# A nanobody against a sigma-70 region 4 protein

The surface this nanobody covers is almost entirely helical. One stretch of the target presents acidic side chains next to methionine and tryptophan, while another, nearer the C-terminus, mixes histidines, a cysteine and a methionine with charged residues. The target is an RNA polymerase sigma-70 region 4 domain-containing protein from Ruminococcus, and the sequence shown may be a single domain of it. Every structure and outcome here is computed, and none comes from a binding measurement.

Target sequence: MRHQRYIIERDSAKGVLHYGSEEELYKMSPYGLYEYEQEQQEAEYRALLRKAMYMALSDLQEWNPHWYELVTEYYLSEPRPTLEQVGERYGVSRQAVTKSIRKGMTVLRCHANMHLAELLNE

Starting nanobody (VHH): QVKLQQSGGGLVQPGGSLRLSCAASESLFSGSFMGWYRQAPGNQRELVATINRNGITNYADSVKGRFTISRDNAKNTVYLQMNNLEPGDTAVYYCNLFKRLSETSSESYWGQGTQVTVSS

Residues are numbered sequentially along each chain, not by an antibody scheme. All three CDRs touch the target, as do several framework residues. Each candidate carries a substitution in the binder and is compared with the parent, meaning the best design so far.

## 1. R100M

Predicted binding is far weaker with R100M. In the parent, this CDR3 arginine forms a salt bridge with target D59, hydrogen bonds to target S58 and H115, and both packs against target M55 and hydrogen bonds to its backbone. Methionine keeps a long, flexible chain but has neither the charge nor the donors. The candidate cannot be placed reliably on the target, which suggests that packing alone does not serve here.

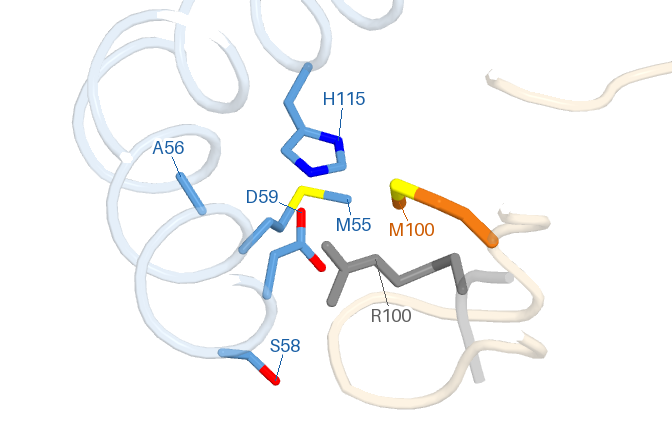
R100M beside target M55, A56, S58, D59 and H115, with the old side chain in gray, the new one in orange and target residues in blue. Dashes in these pictures mark polar contacts in a single prediction; a bond that most other predictions lack is treated as absent in the text.

## 2. S108E

S108E is expected to hurt a great deal. The CDR3 serine lies against target E62, hydrogen bonding to it through both backbone and side chain. No dependable binding geometry emerges with glutamate. A likely reason is that a small hydrogen-bond donor gives way to a larger, negative group facing another carboxylate.

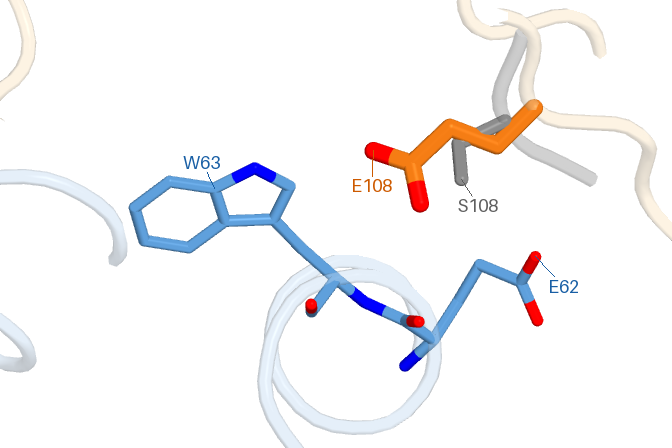
S108E near target E62 and W63, with the variant laid onto the parent's pose.

## 3. T50D

With T50D, the modelled interaction gets much weaker. The binder's T50, in CDR2, packs against target C110, and the aspartate version has no well-defined pose. Burying a carboxylate against a fairly nonpolar patch costs it its water, which plausibly accounts for the loss.

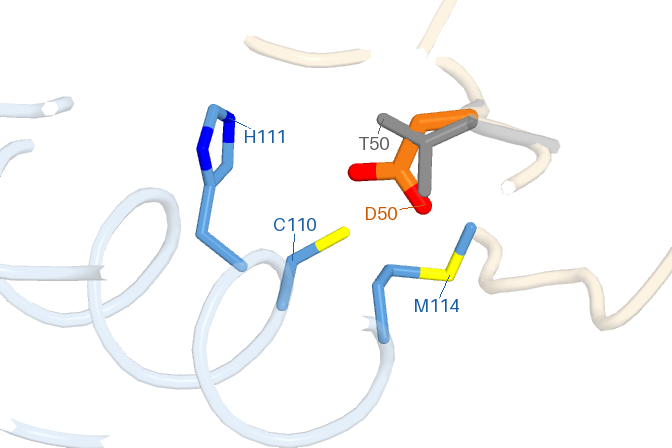
T50D near target C110, H111 and M114, with the variant laid onto the parent's pose.

## 4. F98L

F98L is predicted to be neutral. The CDR3 phenylalanine rests on target D59, W63 and H111, whereas the smaller leucine reaches only D59. Elsewhere, binder F33 gains packing on target M114 and binder N52 gains a hydrogen bond to target E118, perhaps offsetting the lost ring. The starting design remains the parent.

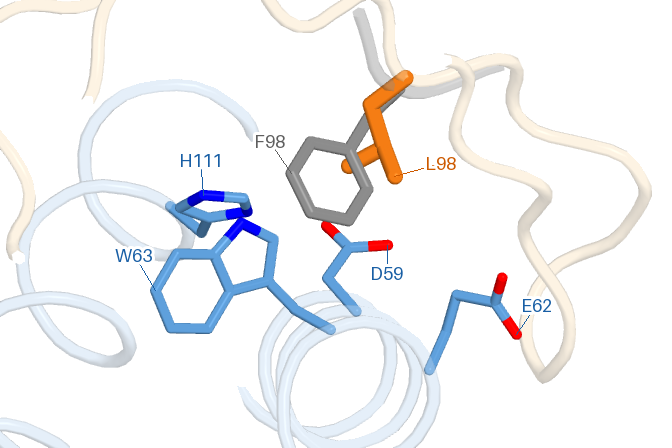
F98L with target D59, E62, W63 and H111.

## 5. I56N

I56N leaves predicted binding about the same. Isoleucine and asparagine both pack against target A117 from this CDR2 position. The contact therefore seems not to require a hydrophobic side chain, though the polar one brings no advantage and is not kept.

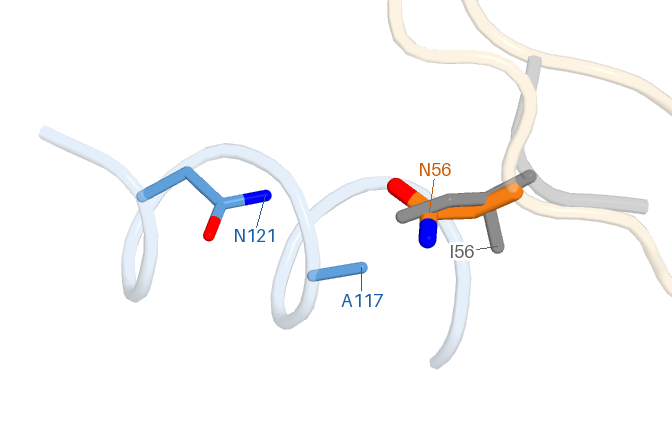
I56N with target A117 and N121.

## 6. T50S

T50S is expected to make little difference to affinity. Without threonine's methyl group, this CDR2 residue only grazes target C110 and M114. Binder Y37 loses its hydrogen bond to target H111, and binder L47 its packing on target V107. In exchange, binder F33 packs on target M114, and binder R53 packs against target E118 and forms a salt bridge with it. Since serine is tolerated, the trouble with aspartate probably lies in its charge more than in the missing methyl. The parent keeps threonine.

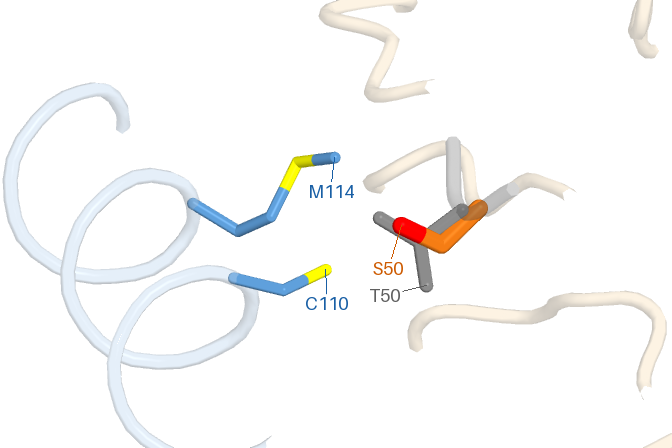
T50S with target C110 and M114.

## 7. S105P

S105P is expected to enhance affinity. The CDR3 serine only brushes target S58, and the proline makes no consistent target contact, so direct interactions do not explain the gain. Proline restricts the backbone and may hold the loop in a favorable shape.

The rest of the interface shifts. Target E118 gains a hydrogen bond from the backbone of binder G31 and a salt bridge with binder R53, while losing its packing with binder N52. Binder F33 trades target H115 for M114, and binder R100 gives up its hydrogen bond to the backbone of target M55. This candidate becomes the parent.

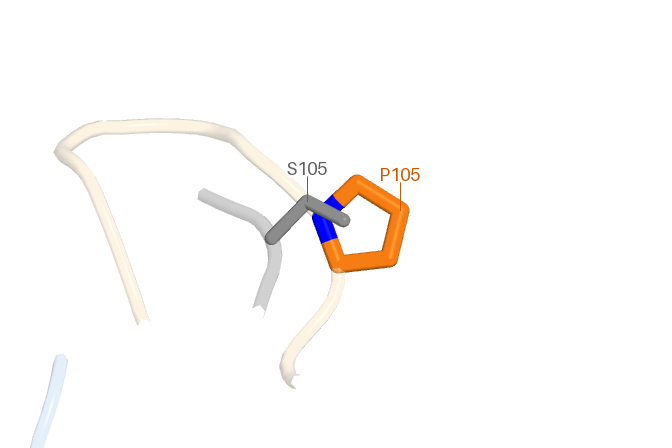
S105P, with the old binder laid onto the new pose and no target residue close enough to be drawn.

## 8. S102L

S102L is predicted to be strongly deleterious. In the new parent, this CDR3 serine hydrogen bonds to target K51. Leucine cannot make that bond, and the resulting complex is too uncertain to interpret. The lost hydroxyl, the added bulk or a changed loop shape could each be responsible.

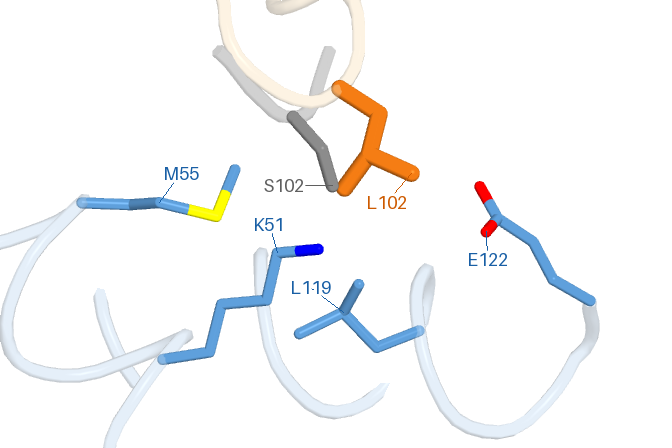
S102L with target K51, M55, L119 and E122.

## 9. F33L

The modelled interaction gets far weaker with F33L. The CDR1 phenylalanine packs on target H111 and M114, and with leucine the binder finds no convincing position. Both side chains are hydrophobic, so shape seems to matter: a flat ring can lie against histidine and methionine in a way that a shorter, branched chain cannot.

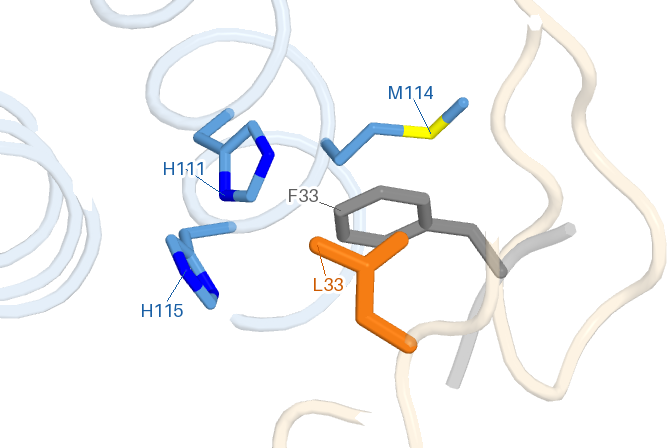
F33L with target H111, M114 and H115.

## 10. E103D

For E103D, predicted binding hardly changes. This CDR3 glutamate forms a salt bridge with target K51 in the starting design, but has no lasting target contact in the current parent. Neither does aspartate. Shortening an unengaged side chain while keeping its charge appears to cost little, and the parent stays as it is.

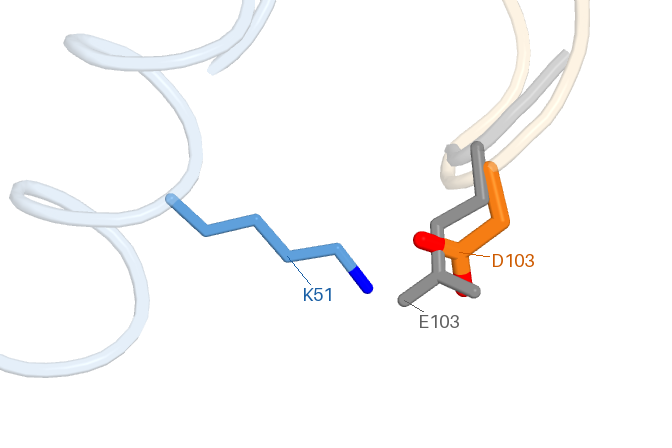
E103D with target K51.

## 11. Y59F

Y59F is expected neither to help nor to hurt. This CDR2 residue hydrogen bonds to target R109 through its backbone, and phenylalanine keeps that bond, which fits the tyrosine hydroxyl being dispensable. Binder I56 also picks up packing on target M114, with no net benefit. The substitution is not carried forward.

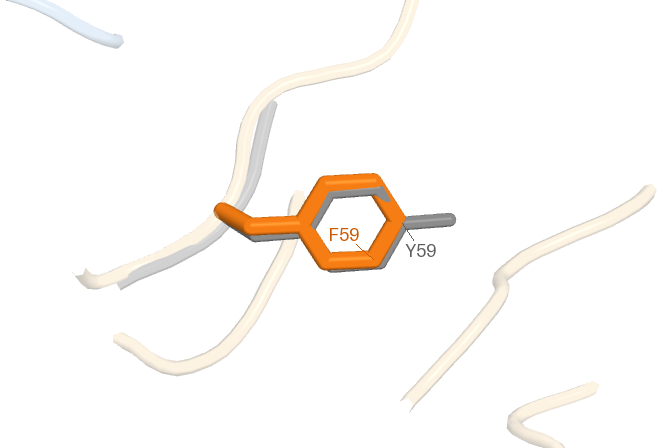
Y59F, with no target residue close enough to be drawn.

## 12. F98L

On the parent carrying S105P, F98L is expected to reduce affinity sharply. The CDR3 phenylalanine here packs on target D59 and H111, and the leucine version yields no trustworthy pose. The same substitution is neutral in candidate 4, whose parent differs only at binder position 105. Perhaps the proline-containing loop is less able to adjust around a smaller side chain, although the contacts do not establish this. Tolerance on one parent need not transfer to another.

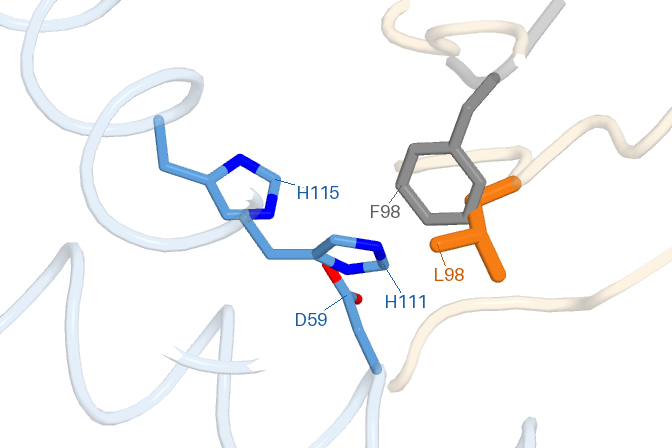
F98L with target D59, H111 and H115.

## 13. F33Y

Predicted binding is much weaker for F33Y. Tyrosine retains the CDR1 ring that packs on target H111 and M114 and adds only a hydroxyl, yet the binder's placement becomes uncertain. The hydroxyl may lack room or a hydrogen-bond partner. Taken with F33L, this suggests a closely fitted site where neither hydrophobicity nor aromaticity is enough by itself.

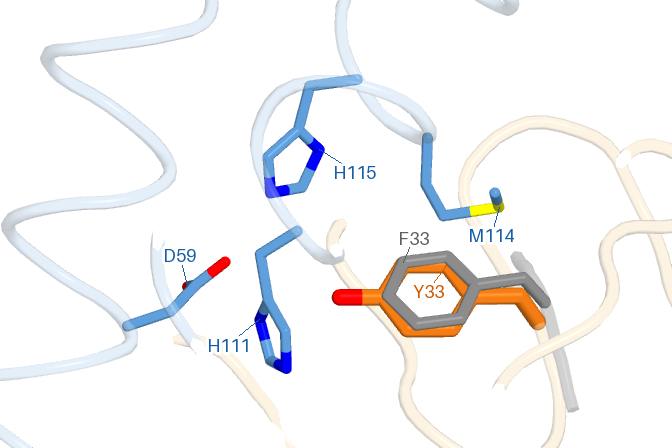
F33Y with target D59, H111, M114 and H115.

## 14. L101M

L101M is predicted to be roughly neutral. Leucine and methionine alike make only glancing contact with target M55, so this CDR3 position seems to have little riding on the choice between them. Binder I56 gains packing on target M114, while binder R100 loses a salt bridge with target E62. Leucine stays in the parent.

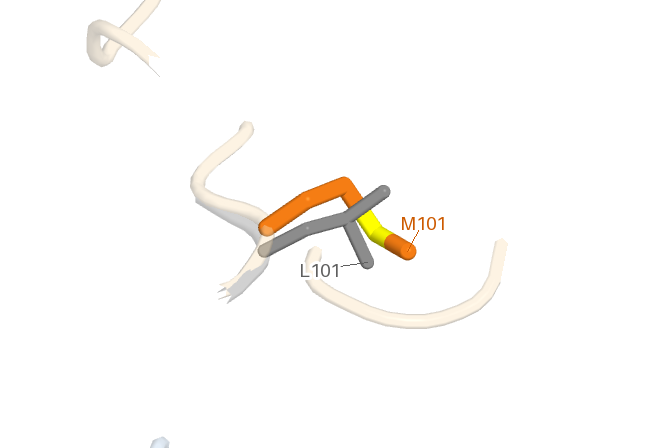
L101M, with no target residue close enough to be drawn.

## 15. R100D

R100D is expected to hurt severely. In this parent, the CDR3 arginine packs on target M55 and H115 and forms salt bridges with target D59 and E62. Aspartate is shorter and brings a negative charge to those carboxylates, presumably turning attraction into repulsion. No credible pose remains.

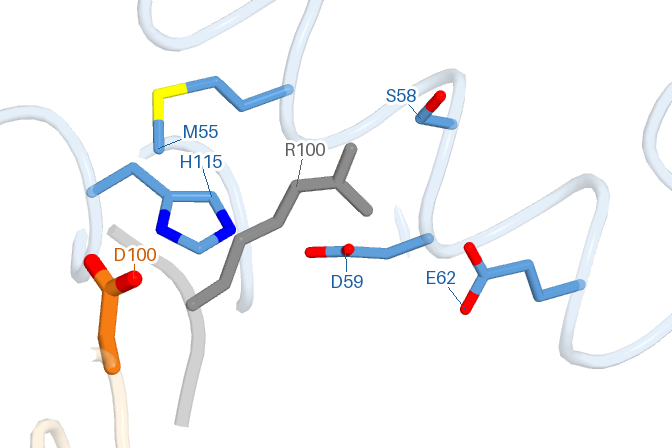
R100D near target M55, S58, D59, E62 and H115, with the variant laid onto the parent's pose.

## 16. R100S

With R100S, the modelled interaction is much weaker, and the binding geometry is unresolved. Serine introduces no repulsive charge, but it cannot replace arginine's salt bridges to target D59 and E62 or match its reach toward target M55 and H115. Methionine, aspartate and serine all lack a positive charge, so the simplest reading is that this site needs one, probably on a long side chain.

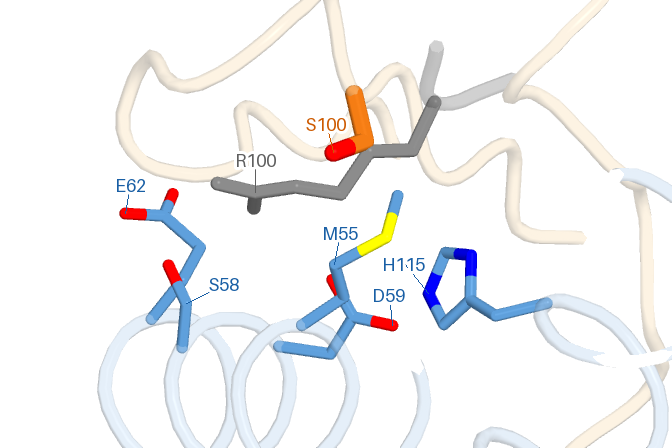
R100S with target M55, S58, D59, E62 and H115.

## 17. N58S

Predicted binding is stronger with N58S. The CDR2 asparagine packs on target C110 and M114 and hydrogen bonds to target N113. Serine keeps the C110 contact and the hydrogen bond but no longer packs on M114. Binder I56 now packs on target M114 and A117, while binder N52 loses target M114 and binder S102 loses its hydrogen bond to target K51.

The smaller residue may let CDR2 settle more comfortably against the helix. That is only an inference, since I56 also reaches M114 in the neutral candidates 11 and 14. The substitution is kept.

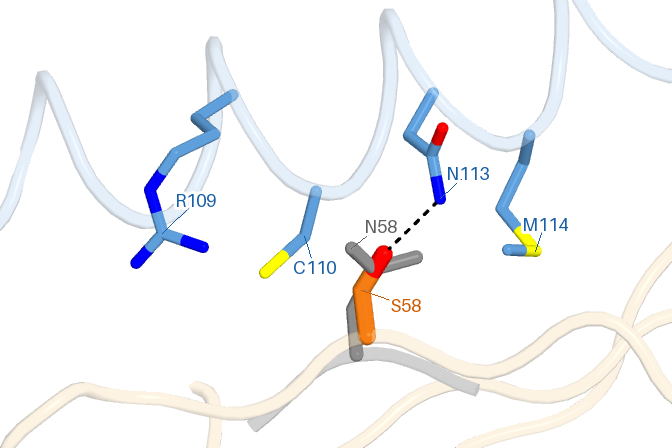
N58S with target R109, C110, N113 and M114.

## The best design

The best design carries S105P+N58S. Its predicted binding is far stronger than that of the starting nanobody, and its modelled interface is of moderate confidence.

Final sequence: QVKLQQSGGGLVQPGGSLRLSCAASESLFSGSFMGWYRQAPGNQRELVATINRNGITSYADSVKGRFTISRDNAKNTVYLQMNNLEPGDTAVYYCNLFKRLSETPSESYWGQGTQVTVSS

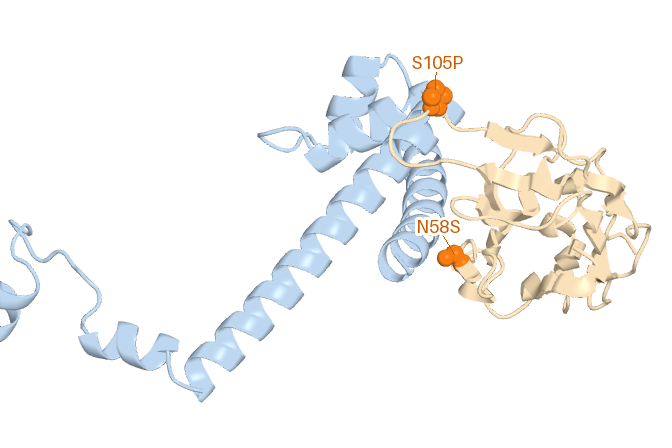
The final complex, with the target in pale blue, the binder in pale orange and the side chains that differ from the start as orange spheres.

## What this target wants from a binder

The predictions favor a long, positive side chain at binder position 100, where arginine pairs with target D59 and E62 and lies against target M55 and H115. They favor phenylalanine at binder position 33, on target H111 and M114, and at position 98, on target D59 and H111, at least once proline occupies position 105. That proline is itself favored, possibly for the shape it gives CDR3.

Along the target's C110 to M114 stretch, the predictions favor small, uncharged residues: threonine or serine at binder position 50, and serine at binder position 58, hydrogen bonding to target N113. Binder positions 56, 59, 101 and 103 tolerate the substitutions tried.

Other contacts appear in the final model but are untested by substitution. Binder Y37, R45 and W110 pack on target W63, and binder L47 on target V107 and C110. Salt bridges join binder E46, R53 and D61 to target K103, E118 and R109, respectively.

The predictions argue against removing the positive charge at binder position 100, placing an acid at position 50 or 108, putting leucine at position 102, and replacing the phenylalanine at position 33, even with something as similar as tyrosine.